# Mutating a minibinder against THEM4

The target is acyl-coenzyme A thioesterase THEM4 from Alphaproteobacteria: MSLNDPHYPDDAGQSPHTALLGSEFVSFDEATQTATMRFTVKREMCTWRGGVQGGLVAGYLDDVMGYAYVAATGGVMAPLNLEIAMSLIRLIPEGATIIGTGRVVKAGQRVVFLEGELRGEDGTIHARATSTAIPTPKPTPTETGMER

The starting binder has 70 residues: GRPARVFTGEELIRRLREFRLIALRKERAFQARLDREGVSGEERERRMREFRAELPRQFFQILRRKAAAR

Modelled complex:
Amino acid sequence: MSLNDPHYPDDAGQSPHTALLGSEFVSFDEATQTATMRFTVKREMCTWRGGVQGGLVAGYLDDVMGYAYVAATGGVMAPLNLEIAMSLIRLIPEGATIIGTGRVVKAGQRVVFLEGELRGEDGTIHARATSTAIPTPKPTPTETGMER
Amino acid sequence: GRPARVFTGEELIRRLREFRLIALRKERAFQARLDREGVSGEERERRMREFRAELPRQFFQILRRKAAAR
Repeated sequence: MSLNDPHYPDDAGQSPHTALLGSEFVSFDEATQTATMRFTVKREMCTWRGGVQGGLVAGYLDDVMGYAYVAATGGVMAPLNLEIAMSLIRLIPEGATIIGTGRVVKAGQRVVFLEGELRGEDGTIHARATSTAIPTPKPTPTETGMER
Repeated sequence: GRPARVFTGEELIRRLREFRLIALRKERAFQARLDREGVSGEERERRMREFRAELPRQFFQILRRKAAAR
């Protein structure tokens, strides 16, 4: 296995789970500490009722809240969640495009507070969450391995 | 300070990757300095946390300078 394997943790913003969630990073606003992401809802996320399974909605919210902190730190830190508290407001239909926004509410040296929400393209609120997390350094790529 | 800017997906991802390498080099230099000063234990951990806490400001300073040069 090459040390240059693009699936091992040396790229900012890349993680094994993003393909599963259909994640696309749209933007980050430094003034509001807010990331915007787009998700395309895959059938695998949904129940027989035609919408995203309630517990799996947390994956989208965690993703957008986490990337807000990654972007806010210049790609050097990631949050390790201690708690995610989520409200499920409206069913997210299969095949929908949803817009996630995540915000760094406070980034202390020992604790990080995040919030997020998911909306449809028409502005319909689907879900919201808050998170308390520990700041964690992202793995450091080896320069020796990268140079060879 | 200057007003913050909205940064878009591909450019932001590229800049995050670039800065991670810059931050690695800065961290290694800082650790070498701590080695020369004989700093260890809890004080070393405290100094490293403080060092890392300044990296976000440095990132956005660099990003804003690159945007202004266009």

A short binder strand and its flanking residues form backbone hydrogen bonds with target Val26, Phe28 and Glu30. Two binder helices cover target Phe25, Phe28 and the stretch from Ala71 to Val76, and the first also reaches the target loop around Pro139.

All structures and binding effects here are computed, not measured. Each variant mutates the reference, meaning the best binder so far.

## Variant 1: Ile13Phe

What does an aromatic ring do here in the first helix?

Prediction: Ile13Phe weakens binding. Isoleucine rests against target Phe25, whereas the variant cannot be placed reliably. The ring may be too bulky.

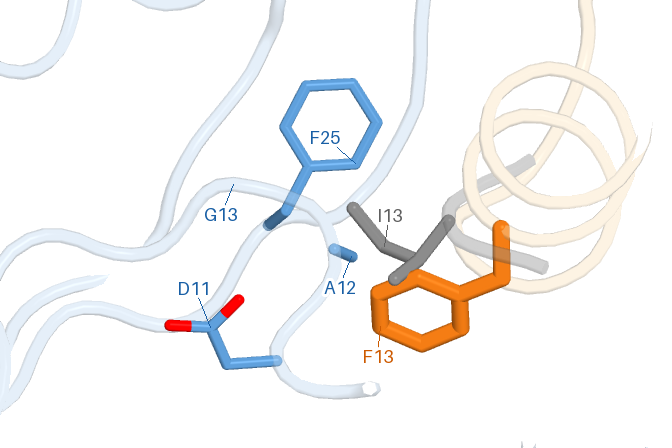
Ile13Phe near target Asp11, Ala12 and Phe25, with the old side chain gray, the new one orange and target residues blue. The close-ups each come from a single predicted structure, whose polar contacts are dashed; only those that persist from model to model count as bonds in the text.

## Variant 2: Phe60Arg

Can arginine replace a ring in the second helix?

Prediction: Phe60Arg strengthens binding and becomes the reference. Phenylalanine lay against target Phe28, Glu30 and Ala72; arginine only grazes that area. The binder shifts, bringing its Pro56, Phe59 and Leu63 against target Val76, Thr73 and Phe28, respectively. This repacking may explain the gain.

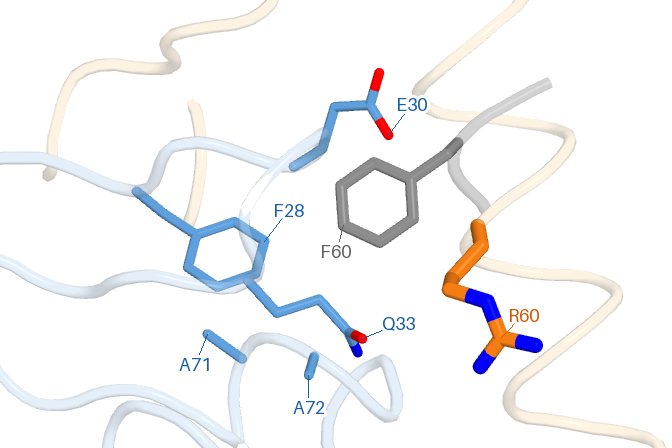
Phe60Arg with target Phe28, Glu30, Gln33 and Ala72.

## Variant 3: Leu24Gly

What happens when this first-helix position loses its side chain?

Prediction: Leu24Gly greatly strengthens binding and is carried forward. Both residues merely brush target Thr140 and Pro141, but binder Ile13, Leu16 and Leu21 gain contacts with target Met1, Ala71 and Pro141, respectively. Glycine perhaps lets the helix settle more snugly.

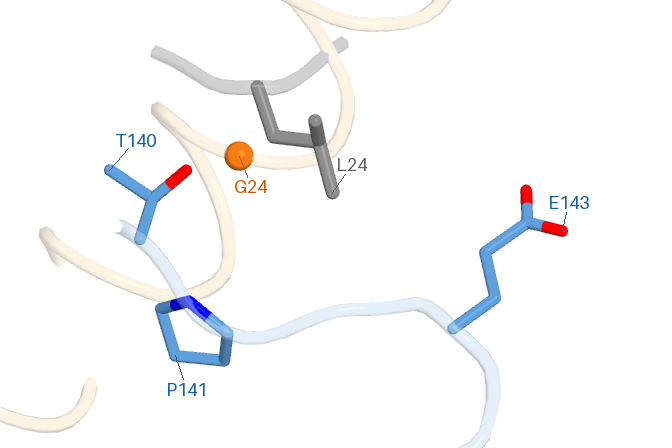
Leu24Gly beside target Thr140 and Pro141.

## Variant 4: Arg5Tyr

How does tyrosine fare in the loop before the binder's strand?

Prediction: Binding is much weaker with Arg5Tyr. The backbone hydrogen bond to target Glu30 and the contact with target Ala31 survive, but binder residues 5 and 7 stop packing against Glu30. A rigid ring may fit poorly here.

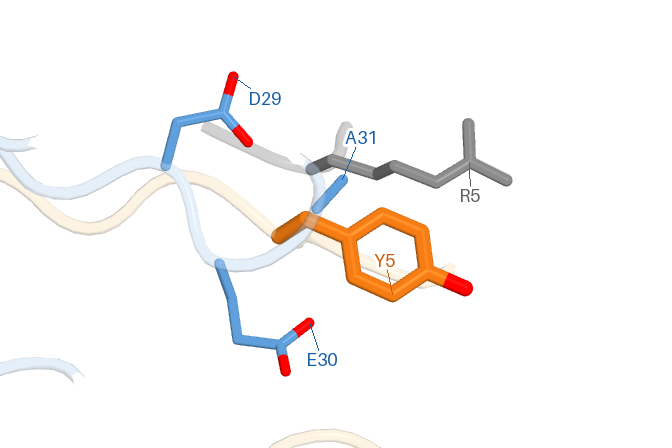
Arg5Tyr beside target Asp29, Glu30 and Ala31.

## Variant 5: Phe7Ser and Gly9Ser

What do serines do in the strand and early in the first helix?

Prediction: Together, Phe7Ser and Gly9Ser sharply weaken binding. Both backbone hydrogen bonds persist, but position 7 loses its packing against target Glu30. Binder Ser9 gains contact with target Phe25 and Val26, and binder Arg15 forms a salt bridge with target Glu30, apparently without compensating. Neither mutation can be blamed alone.

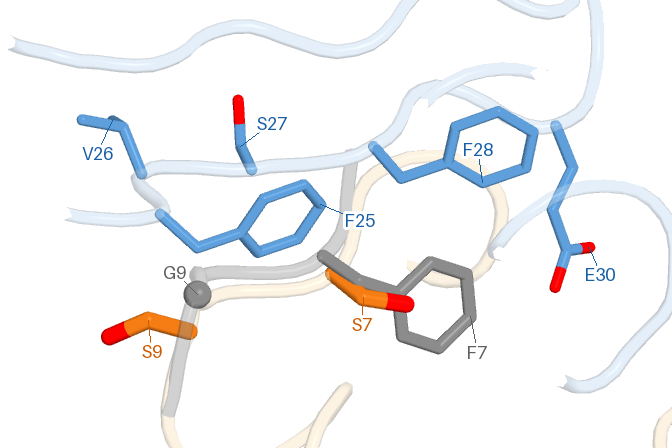
Phe7Ser and Gly9Ser along target Phe25, Val26, Phe28 and Glu30.

## Variant 6: Val6Phe and Gly24Gln

Do larger side chains suit the strand and first helix?

Prediction: Val6Phe with Gly24Gln weakens binding severely. In the reference, Val6 meets target Asp29 and Gly24 skims target Thr140 and Pro141. The variant yields no dependable arrangement, so the cause stays unresolved.

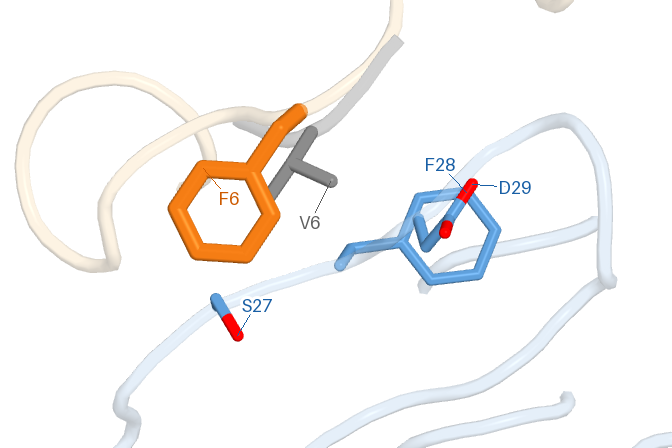
Val6Phe beside target Ser27, Phe28 and Asp29.

## Variant 7: Pro56Arg

What follows from exchanging the second helix's proline for arginine?

Prediction: Pro56Arg greatly weakens binding. Proline sits against target Thr73 and Val76, and with arginine the binder's position becomes uncertain. A compact, uncharged residue may suit this patch better.

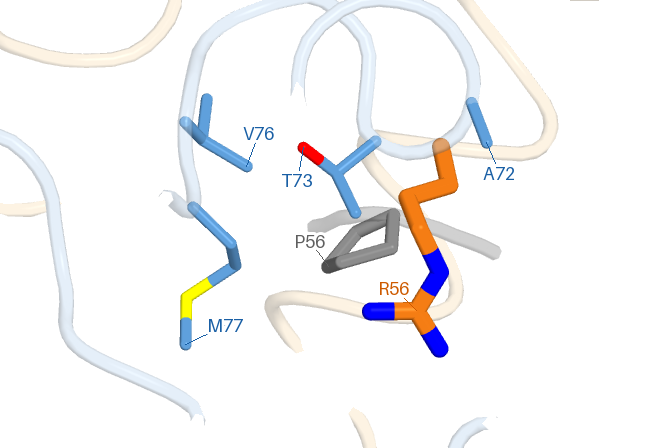
Pro56Arg near target Thr73 and Val76.

## Variant 8: Gly24Ala

Does one methyl group matter at position 24?

Prediction: Binding weakens with Gly24Ala. Alanine gains firmer contact with target Thr140, but binder Arg28 loses its hydrogen bond to the backbone of target Pro141, and binder Pro56 leaves target Val76. Although alanine generally favors helices, even its methyl may disturb the fit, as leucine seemed to.

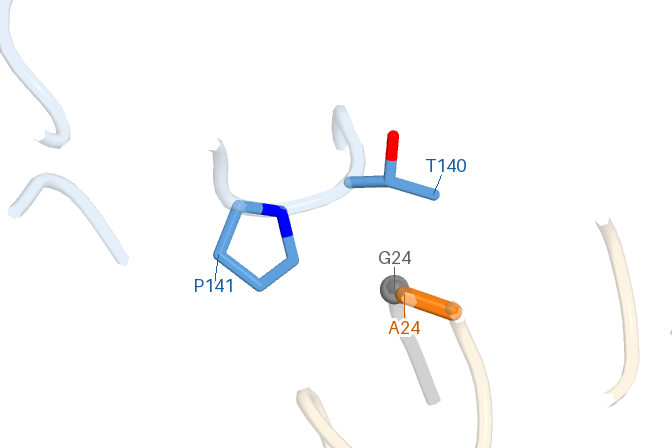
Gly24Ala beside target Thr140 and Pro141.

## Variant 9: Leu21Pro

How does the first helix respond to proline?

Prediction: Leu21Pro makes binding far weaker. Leucine leans on target Pro141, while proline hardly reaches target Thr140. Binder Arg28 again loses its hydrogen bond. Proline lacks a backbone amide hydrogen and may distort the helix.

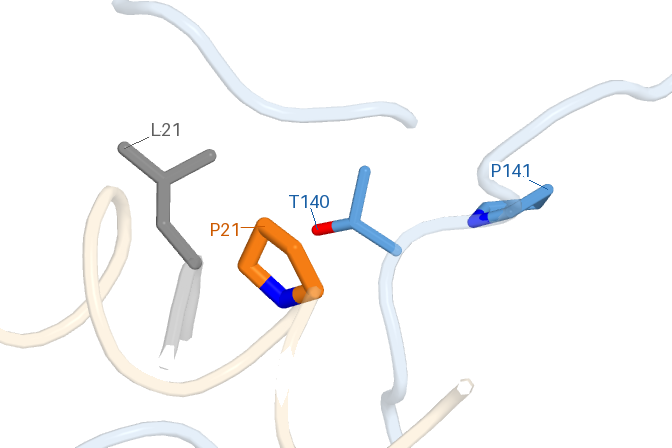
Leu21Pro near target Thr140 and Pro141.

## Variant 10: Arg20Ile and Gly24Glu

What if the first helix loses a positive charge and gains a negative one?

Prediction: Arg20Ile plus Gly24Glu weakens binding substantially, leaving no trustworthy model of the complex. Despite lying near the positive target Lys138, binder Arg20 hydrogen-bonds to the backbone of target Gly75 and Pro139. Isoleucine's side chain cannot do this, though the glutamate may also contribute.

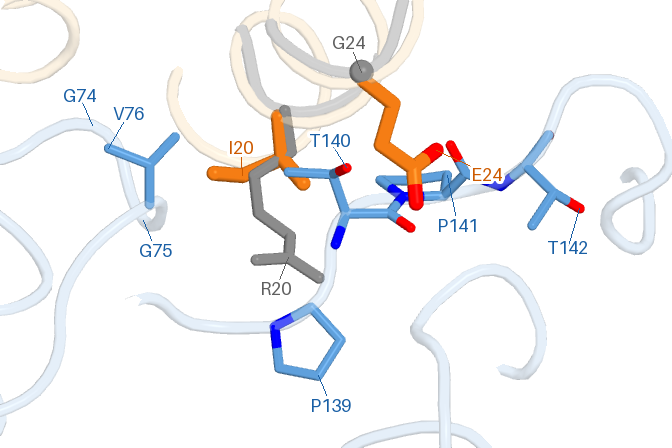
Arg20Ile and Gly24Glu, overlaid on the reference's pose, near target Gly75, Pro139 and Pro141.

## Variant 11: Phe19Val

Will a smaller hydrophobic residue serve here in the first helix?

Prediction: A large loss of binding strength follows Phe19Val. The ring covers target Gly74 and Val76, and the variant has no clear placement. Valine is probably too short, and it favors helices less.

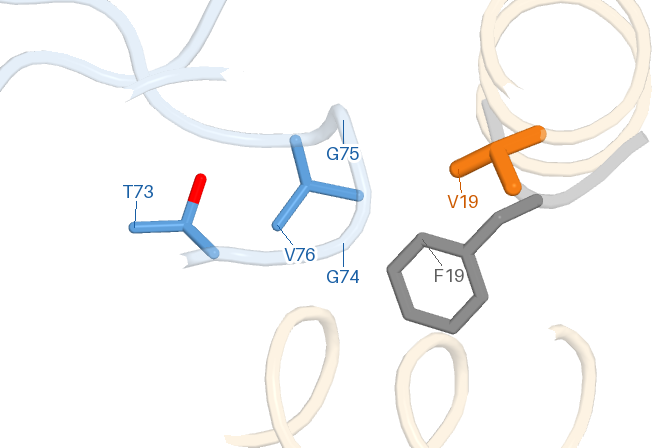
Phe19Val beside target Gly74 and Val76.

## Variant 12: Leu55Pro

What does another proline beside binder Pro56 do?

Prediction: Leu55Pro weakens binding considerably. Leucine's packing against target Val76 gives way to glancing contacts with target Thr73, Val76 and Met77. Consecutive prolines may deform the second helix.

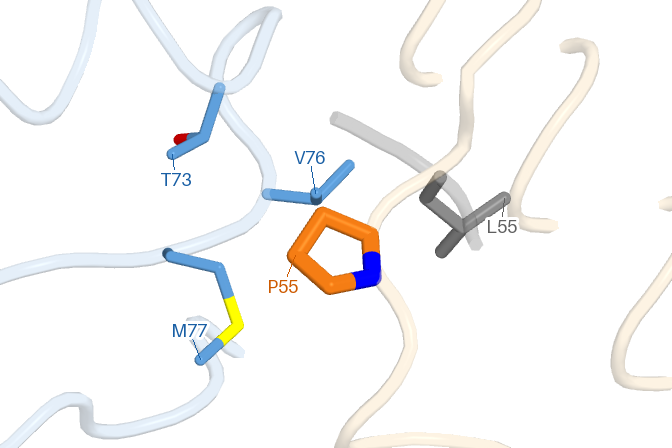
Leu55Pro with target Thr73, Val76 and Met77.

## Variant 13: Arg5Ser and Leu16Met

How do a small polar loop residue and a flexible first-helix side chain combine?

Prediction: Arg5Ser with Leu16Met strengthens binding, giving a new reference. Serine keeps arginine's contacts and adds a hydrogen bond to target Asp29. Methionine stays on target Gly74 and trades target Ala71 for Val70. Binder Arg17 also gains a salt bridge with target Asp11. Either mutation, or both, could be responsible.

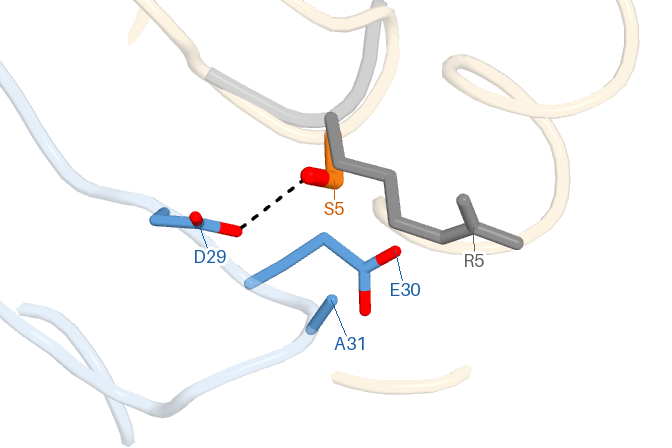
Arg5Ser beside target Asp29, Glu30 and Ala31.

## Variant 14: Pro56Asp

Does a short acidic residue suit position 56?

Prediction: Binding is far weaker with Pro56Asp. Proline contacts target Thr73 in this reference, while the variant cannot be positioned with confidence. Both charges fare poorly, suggesting that proline's nonpolar ring or its effect on helix shape matters.

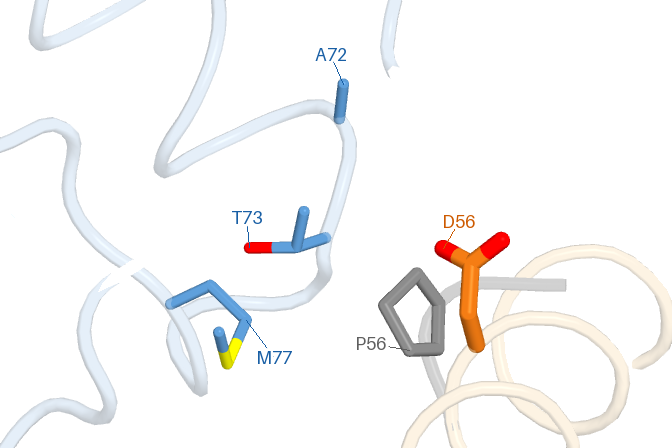
Pro56Asp near target Ala72, Thr73 and Met77.

## Variant 15: Leu12Trp and Gly24Asn

What comes of adding a large ring and an amide to the first helix?

Prediction: Leu12Trp and Gly24Asn together greatly weaken binding. Tryptophan retains leucine's contacts with target Phe25, Phe28 and Ala71, hydrogen-bonds to that alanine's backbone and reaches target Glu30. Asparagine, like glycine, just brushes target Thr140. However, binder Ser5 and Phe7 lose packing against Glu30, and binder Arg17 loses its salt bridge. These losses may outweigh the gains, but the mutations' effects cannot be separated.

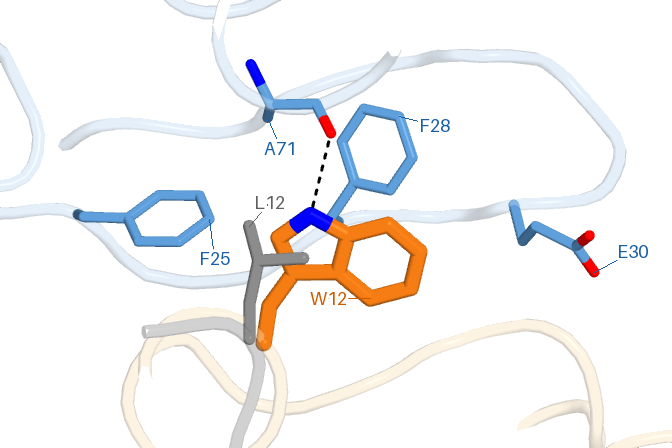
Leu12Trp among target Phe25, Phe28, Glu30 and Ala71.

## Variant 16: Phe59Gln and Ala67Trp

What if the second helix loses one aromatic residue and gains another near its end?

Prediction: Phe59Gln with Ala67Trp leaves binding much weaker. Glutamine keeps phenylalanine's contact with target Gly74 but loses target Thr73. Alanine grazed target Glu30, whereas tryptophan finds no lasting partner. Reduced packing is a plausible cause, although neither mutation is tested alone.

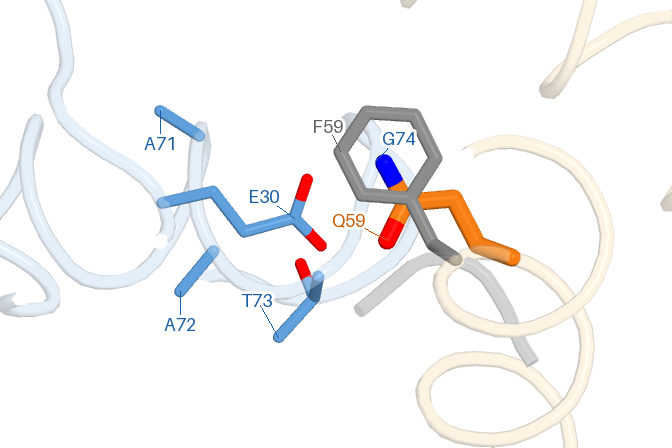
Phe59Gln near target Thr73 and Gly74.

## What this target wants from a binder

The best design is variant 13, which carries Arg5Ser, Leu16Met, Leu24Gly and Phe60Arg and is predicted to bind far more strongly than the start.

Its sequence is: GRPASVFTGEELIRRMREFRLIAGRKERAFQARLDREGVSGEERERRMREFRAELPRQFRQILRRKAAAR

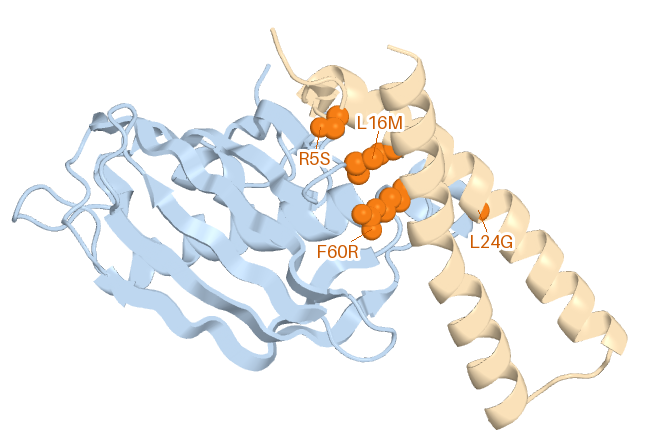
The final complex, with the target pale blue, the binder pale orange and side chains that differ from the start as orange spheres.

The predictions favor a binder whose positions 5, 7 and 9 pair through the backbone with target Glu30, Phe28 and Val26. Those bonds alone seem insufficient: the best design supports them with a small polar Ser5 and nonpolar Val6, Phe7 and Leu12.

Across target Val70 to Val76, they favor hydrophobic binder residues: methionine at 16, aromatic rings at 19 and 59, and proline at 56. Binder arginines supply a salt bridge at 17 and hydrogen bonds to the target backbone at 20. Glycine at 24 and arginine at 60 appear to help indirectly, through packing elsewhere.

Single mutations argue against phenylalanine at 13, tyrosine at 5, valine at 19, a side chain at 24, charge at 56, and proline at 21 or 55. Judge any new contact by what happens across the whole interface, since local gains can accompany weaker predicted binding.